# Shaping a nanobody against transcription factor E

The target is transcription factor E from the archaeon Ignicoccus hospitalis, possibly a single domain of it. The site is largely helical, with hydrophobic side chains lying among charged ones.

Target sequence: MAKKDPLEELLEFVRSVAGEDGVRVFKELMRYEDISEEQLTETLGMKPNDVRRALYKLERYGLVRNYKIRNENDGTYIYYWYVDRETLNRNLLKIKKSVLEKLKRRLESEEDQYFYCPACGLQFSYEEAMGYDFTCPRCGEPLELAESNPRKKLLEKIVKRLEEEIKHEESVL

Starting nanobody (VHH): QLQLVESGGGLVQAGGSMRLSCAASRNIKLYDVGWHRQAPGKQRELVAKIRDKSTDYADSVKGRFTISRDNTKNTVYLQMNSLKVEDTAVYYCAAAFGLWPTEYWGQGTQVTVSS

Co-folded model of the target and the binder:
Amino acid sequence: MAKKDPLEELLEFVRSVAGEDGVRVFKELMRYEDISEEQLTETLGMKPNDVRRALYKLERYGLVRNYKIRNENDGTYIYYWYVDRETLNRNLLKIKKSVLEKLKRRLESEEDQYFYCPACGLQFSYEEAMGYDFTCPRCGEPLELAESNPRKKLLEKIVKRLEEEIKHEESVL
Amino acid sequence: QLQLVESGGGLVQAGGSMRLSCAASRNIKLYDVGWHRQAPGKQRELVAKIRDKSTDYADSVKGRFTISRDNTKNTVYLQMNSLKVEDTAVYYCAAAFGLWPTEYWGQGTQVTVSS
Repeated sequence: MAKKDPLEELLEFVRSVAGEDGVRVFKELMRYEDISEEQLTETLGMKPNDVRRALYKLERYGLVRNYKIRNENDGTYIYYWYVDRETLNRNLLKIKKSVLEKLKRRLESEEDQYFYCPACGLQFSYEEAMGYDFTCPRCGEPLELAESNPRKKLLEKIVKRLEEEIKHEESVL
Repeated sequence: QLQLVESGGGLVQAGGSMRLSCAASRNIKLYDVGWHRQAPGKQRELVAKIRDKSTDYADSVKGRFTISRDNTKNTVYLQMNSLKVEDTAVYYCAAAFGLWPTEYWGQGTQVTVSS
């Protein structure tokens, strides 16, 4: 299996949180140490409001940072934007940890086994199925035991993989 | 996949200067990029590395070599001054994405310093 390019993985995350405009803005930011919002808008040929919206979405997730310099001539501020590698990596790791905690809470609420009606597809916990005497209350067919909960098993795999990724990333920081 | 291509090598007299270039197939701002060299019969050694704005050099080249990066051109440079015969080697560009263990390598460029 071909090894996934980490820059492509990062850009897919950027797309998920800030759309295609976010990807365009983020890619252009990587070409410079920093760049003013005005110059960024010029080089991209995007509408100023679209650039600003993308920048704020990216900033919300800690993917970009800014600073401002006061224009002494008129007292206005010029905002400069940049991608900082160390800050980006810390924020991505923080986001991964938050996602892991949410997935763990969902995993705790999933049952190991369930009963289902093969005719209509209704699903029941063990206690619910026992209450119906293992007979579907909708159609009267006998309920069957699902050998395992595939949603729970998939979630367990995802949690394990994410835990391994976080452990590795912490060890190289 | 990130591709790296070195250029700028060749023959130069001792005391001379030479600049190597490492062209990347995509943006390298988030990569650690370094130059390595391997002289005949010797192990490959790190010569210079750039990470963000931080640079690091082997003791044998400090004060003589300068690594730099131009992210608008996806290119890393090695400026080599006051070259010595001992600098004769194949020079390789290598890059690693900080949190990932994978390294990417160029094919190398020959530098030959004649006395």

Structures and changes in binding all come from computer predictions, not laboratory measurements. Numbering runs sequentially along each chain rather than by an antibody scheme. Every mutation is in the binder, and each mutant is built from and compared with the reference, the best design so far.

## 1. K29->Y

In CDR1, K29 rests on target M30 and V83 and hydrogen-bonds to the backbone of target Y32. What does tyrosine do here?

The predicted effect is negative, and the starting design remains the reference. The mutant has no reliable placement, so its contacts offer no explanation.

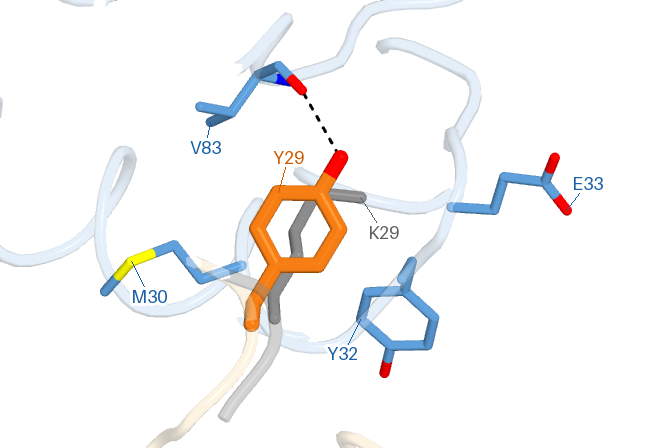
K29->Y by target M30, Y32, E33 and V83, with the old side chain gray, the new one orange and target residues blue. Dashes in these pictures mark polar contacts in a single prediction; only those that persist from model to model count as bonds in the text.

## 2. G98->L/W100->F

In CDR3, G98 grazes target R85 and V172, while W100 lies against target P6 and E9. What if one grows and the other shrinks?

This is a better predicted binder and becomes the reference. L98 meets target L88 and N89, and its backbone hydrogen-bonds to target R85, while F100 only brushes target P6 and H168. Leucine may fill empty space, though this mutant cannot separate the two mutations.

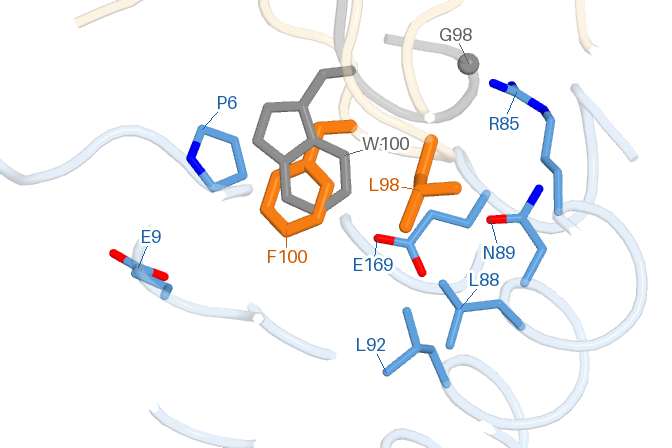
G98->L/W100->F among target P6, E9, R85, L88 and N89.

## 3. L99->I

L99 in CDR3 touches target N89, E169 and L173. How does its isomer fare?

Predicted affinity is lower, so leucine stays. I99 keeps those partners, adds target L93 and V172, and makes a backbone hydrogen bond to N89. These extra contacts do not explain the loss.

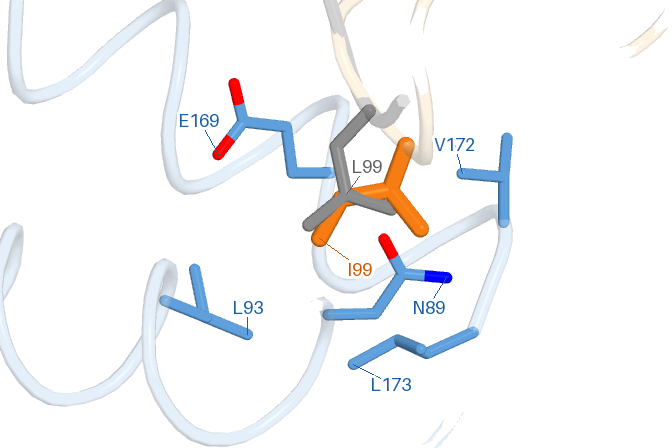
L99->I beside target N89, L93, E169, V172 and L173.

## 4. K29->F

K29 now contacts target M30 and bonds to the backbone of target Y32. What happens with phenylalanine?

The mutant is a poorer predicted binder and is dropped. F29 lies against target M30, V83 and R85, but the hydrogen bond is gone. Nonpolar contact alone may not compensate.

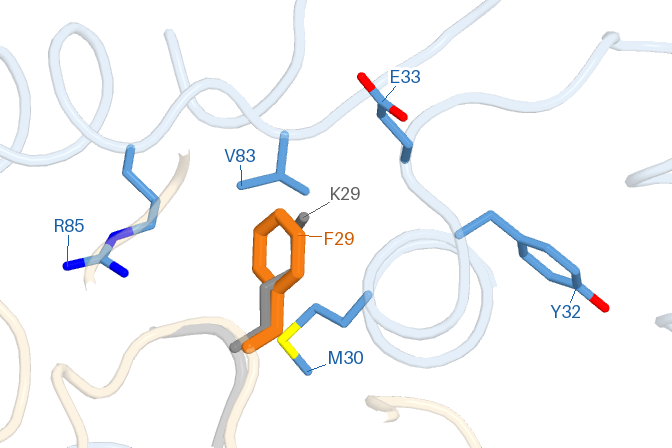
K29->F near target M30, Y32, V83 and R85.

## 5. L99->E

What if an acid replaces L99, next to target N89, E169 and L173?

Predicted affinity is about the same, and the reference stands. E99 forms a salt bridge with target R85, touches V172 and bonds through its backbone to H168. These polar contacts may offset the lost leucine packing.

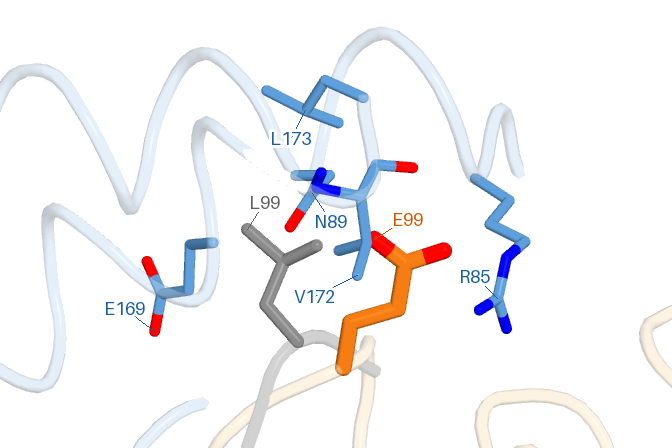
L99->E with target R85, N89, E169, V172 and L173.

## 6. K29->H

How does histidine compare with K29, which meets target M30 and the Y32 backbone?

The predicted effect is slightly negative, so lysine remains. H29 still touches M30 but makes no hydrogen bond, and binder R26 loses its salt bridge to target E8. Either loss could contribute.

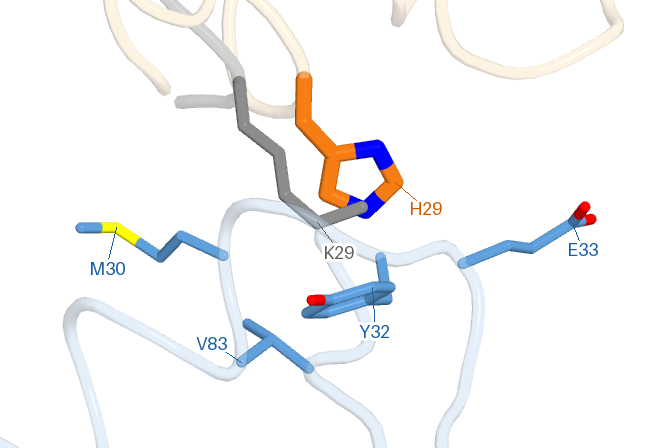
K29->H near target M30, Y32, E33 and V83.

## 7. L98->S

L98 sits against target L88 and N89, its backbone bonded to R85. What does a small polar residue do there?

Predicted affinity is probably lower, and leucine is retained. S98 hydrogen-bonds to target R85 and N89, which may not repay the loss of hydrophobic bulk.

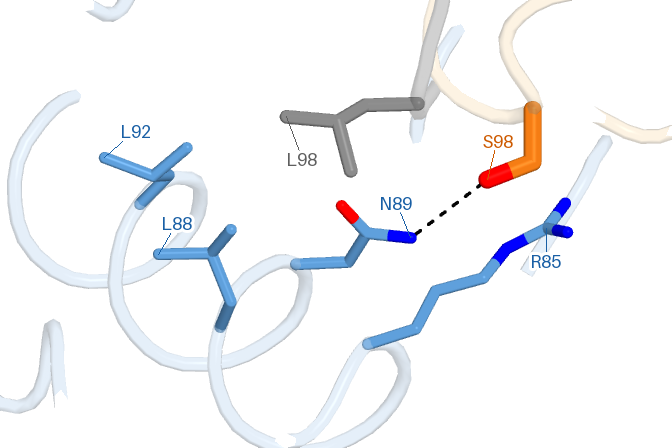
L98->S beside target R85, L88, N89 and L92.

## 8. R26->K/F97->K

R26 in CDR1 forms salt bridges with target D5 and E8 and touches L7, while F97 in CDR3 covers target P6 and L7. What if both become lysine?

The result is a far poorer predicted binder with no dependable pose, and it is discarded. Lysine lacks both arginine's forked hydrogen-bonding group and phenylalanine's nonpolar ring, so either mutation could be responsible.

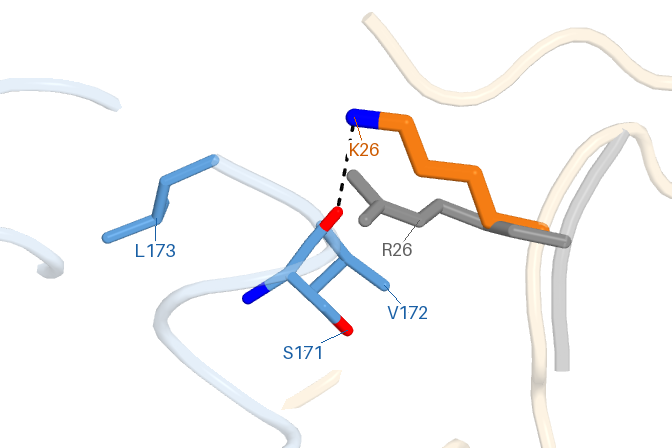
R26->K with target S171, V172 and L173, the reference overlaid on the mutant's pose.

## 9. R26->N/P101->L

R26 engages target D5, L7 and E8, and P101 in CDR3 leans on target H168. How do asparagine and leucine compare?

Predicted affinity is far lower, and neither mutation is kept. The binder's placement becomes uncertain, perhaps through lost charge pairing, a looser CDR3 without proline, or both.

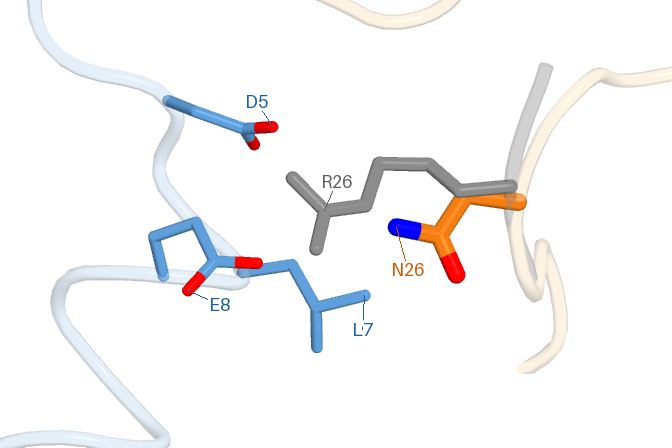
R26->N by target D5, L7 and E8.

## 10. K29->Y

K29 still meets target M30 and the Y32 backbone. What does tyrosine do in a binder carrying L98 and F100?

The predicted effect is positive, making this the new reference. Y29 packs against target M30 and V83, hydrogen-bonds to the V83 backbone and uses its own backbone to bond to target R85. Ring packing combined with hydrogen bonding may be what phenylalanine and histidine lack here. The contrast with mutant 1 suggests that the benefit depends on the altered CDR3.

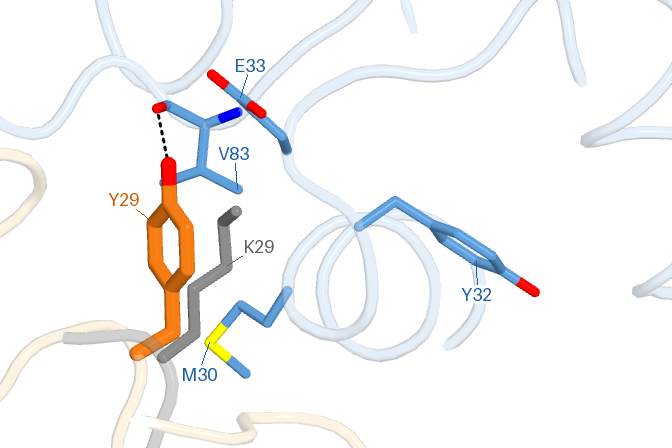
K29->Y near target M30, Y32, E33 and V83.

## 11. Y29->V/L98->S

Y29 holds target M30, V83 and R85, and L98 touches target N89. What follows when both shrink?

The predicted effect is strongly negative, leaving the reference in place. No trustworthy pose emerges, possibly because two loops lose packing at once.

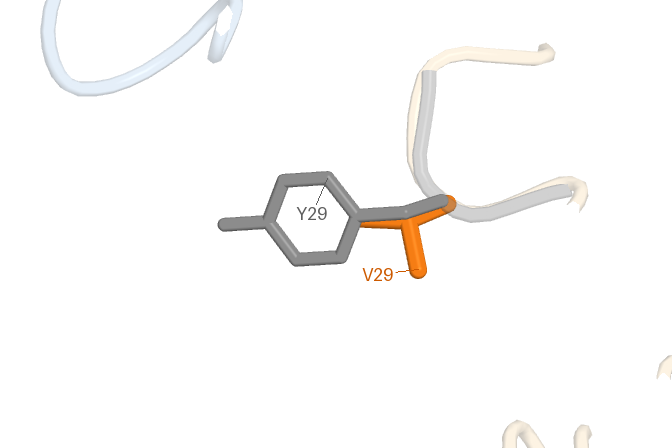
Y29->V, with the reference overlaid on the mutant's pose and no target residue near enough to draw.

## 12. S54->K

S54 in CDR2 has no consistent target partner. Does lysine change anything?

The predicted effect is roughly neutral, and serine stays. K54 also finds no lasting contact, probably because the position lies outside the interface.

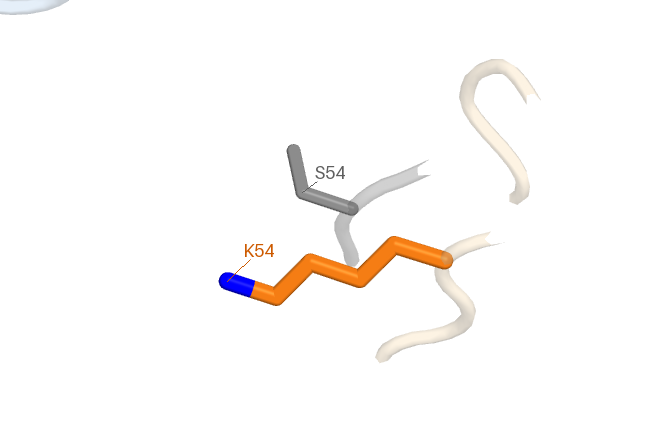
S54->K, with no target residue near enough to draw.

## 13. L98->G

What if L98, resting on target N89, returns to glycine?

Predicted affinity is far lower, so the reversal is rejected. The binder has no well-defined pose. This mutation isolates L98, whose bulk may support the interface while restraining a loop that glycine leaves flexible.

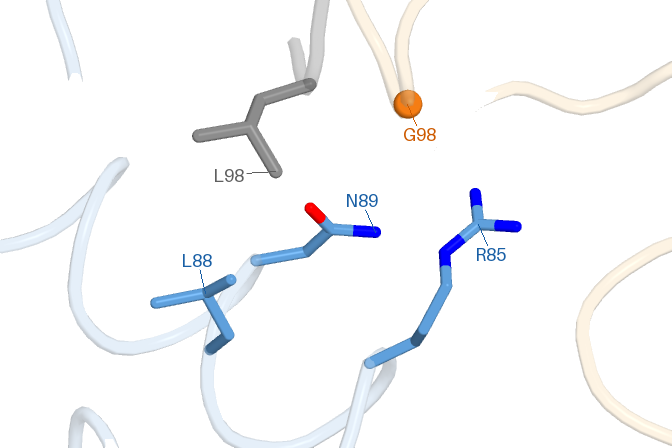
L98->G beside target R85, L88 and N89.

## 14. R51->V

R51 in CDR2 only skims target V172. How does valine fare?

It gives a far poorer predicted binder, and arginine is kept. The complex cannot be modelled with confidence, and so faint an original contact does not explain why.

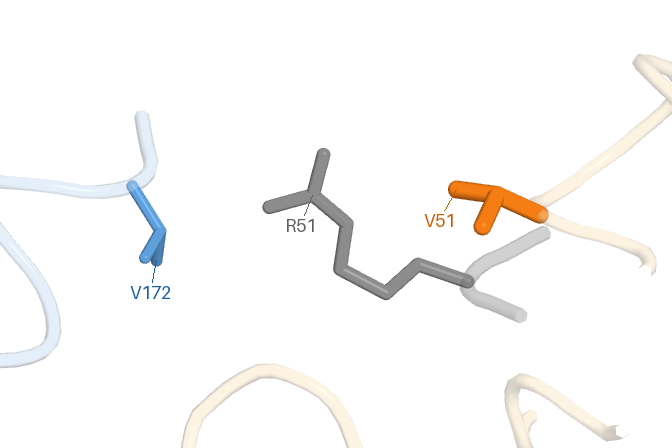
R51->V near target V172.

## 15. R51->D/L99->K

R51 grazes target V172, while L99 contacts target N89, L92, E169 and L173. What comes of reversing one charge and adding another?

The predicted effect is strongly negative, and both mutations are dropped. There is no reliable pose to interpret. Given mutant 14, losing R51 might suffice, but K99 is not tested alone.

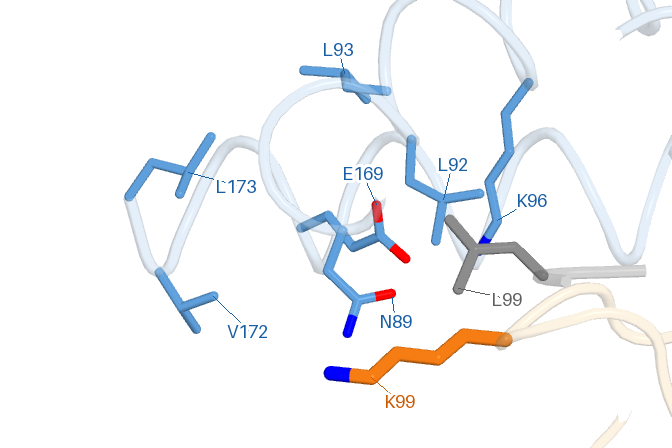
L99->K among target N89, L92, K96, E169 and L173.

## 16. L98->S

With Y29 present, what does serine do in place of L98, which touches target N89?

Predicted affinity is far lower, so L98 remains. The pose is unresolved, and this mutation alone could account for mutant 11. Like glycine, serine appears too small for this position.

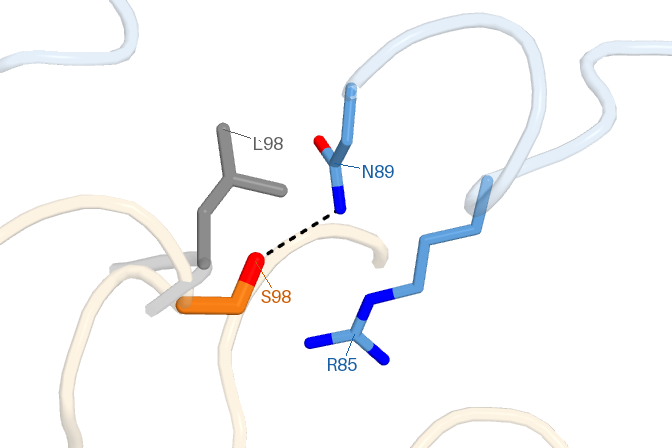
L98->S by target R85 and N89, the reference overlaid on the mutant's pose.

## 17. D52->G

D52 in CDR2 lies against target R85. What happens without its side chain?

The mutant is a better predicted binder and takes over as the reference. G52 hardly reaches R85, so direct contact does not explain the gain. Glycine may give neighboring loops room to settle.

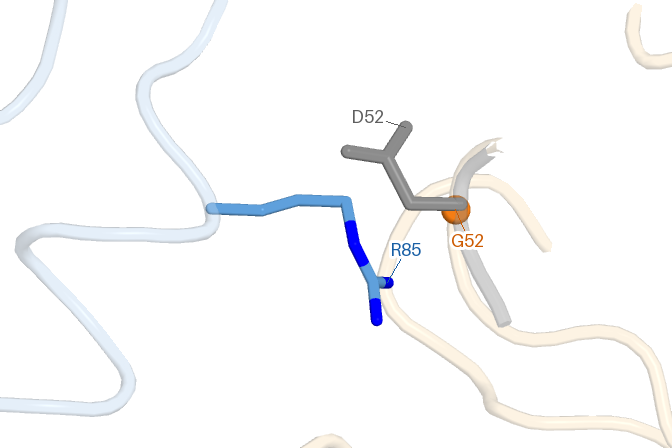
D52->G next to target R85.

## 18. K53->H

K53 in CDR2 lightly brushes target E33. What does histidine bring?

Predicted affinity is lower, and lysine is retained. H53 hydrogen-bonds to E33, but binder N27 loses target M30 and binder L30 loses target F26. These losses may outweigh the gains, which include binder Y31 reaching target D5 and L7.

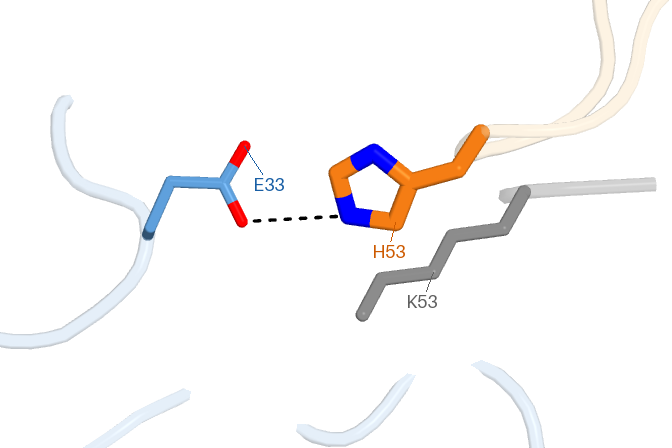
K53->H next to target E33.

## What this target asks of a binder

The best design is mutant 17, carrying K29->Y/D52->G/G98->L/W100->F. It is a far better predicted binder than the start, with a moderately confident modelled interface.

Final sequence: QLQLVESGGGLVQAGGSMRLSCAASRNIYLYDVGWHRQAPGKQRELVAKIRGKSTDYADSVKGRFTISRDNTKNTVYLQMNSLKVEDTAVYYCAAAFLLFPTEYWGQGTQVTVSS

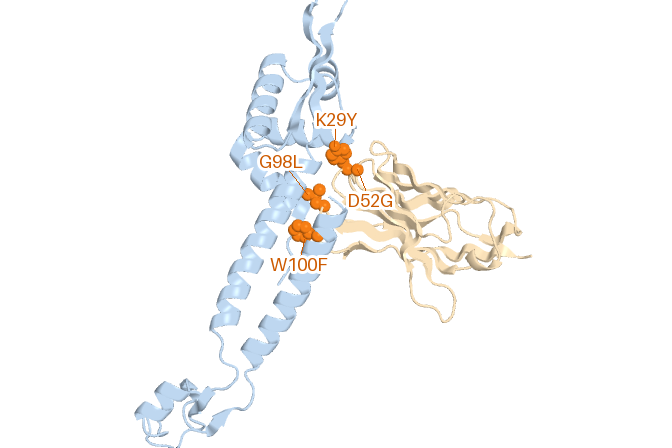
The final complex, with the target pale blue, the binder pale orange and side chains that differ from the start as orange spheres.

CDR1 and CDR3 carry the modelled interface. Binder L30 meets target F26, M30 and L88, while binder F97 and F100 together cover target P6, L7, L10 and L92. Salt bridges join binder R26 to target D5 and E8, binder D32 to target R85, and binder E103 to target K3.

The predictions favor a bulky nonpolar leucine at binder position 98, against target L88, N89 and L92. Once CDR3 carries L98 and F100, they favor tyrosine at 29, which both packs and hydrogen-bonds near target M30 and V83. They also prefer glycine to aspartate at 52, and accept leucine or glutamate at 99.

They disfavor small residues at 98, isoleucine at 99, phenylalanine at 29, and histidine at 53 or, slightly, at 29. They also argue for keeping R51 despite its faint contact, and for caution with R26, F97 and P101, although these three are mutated only in pairs.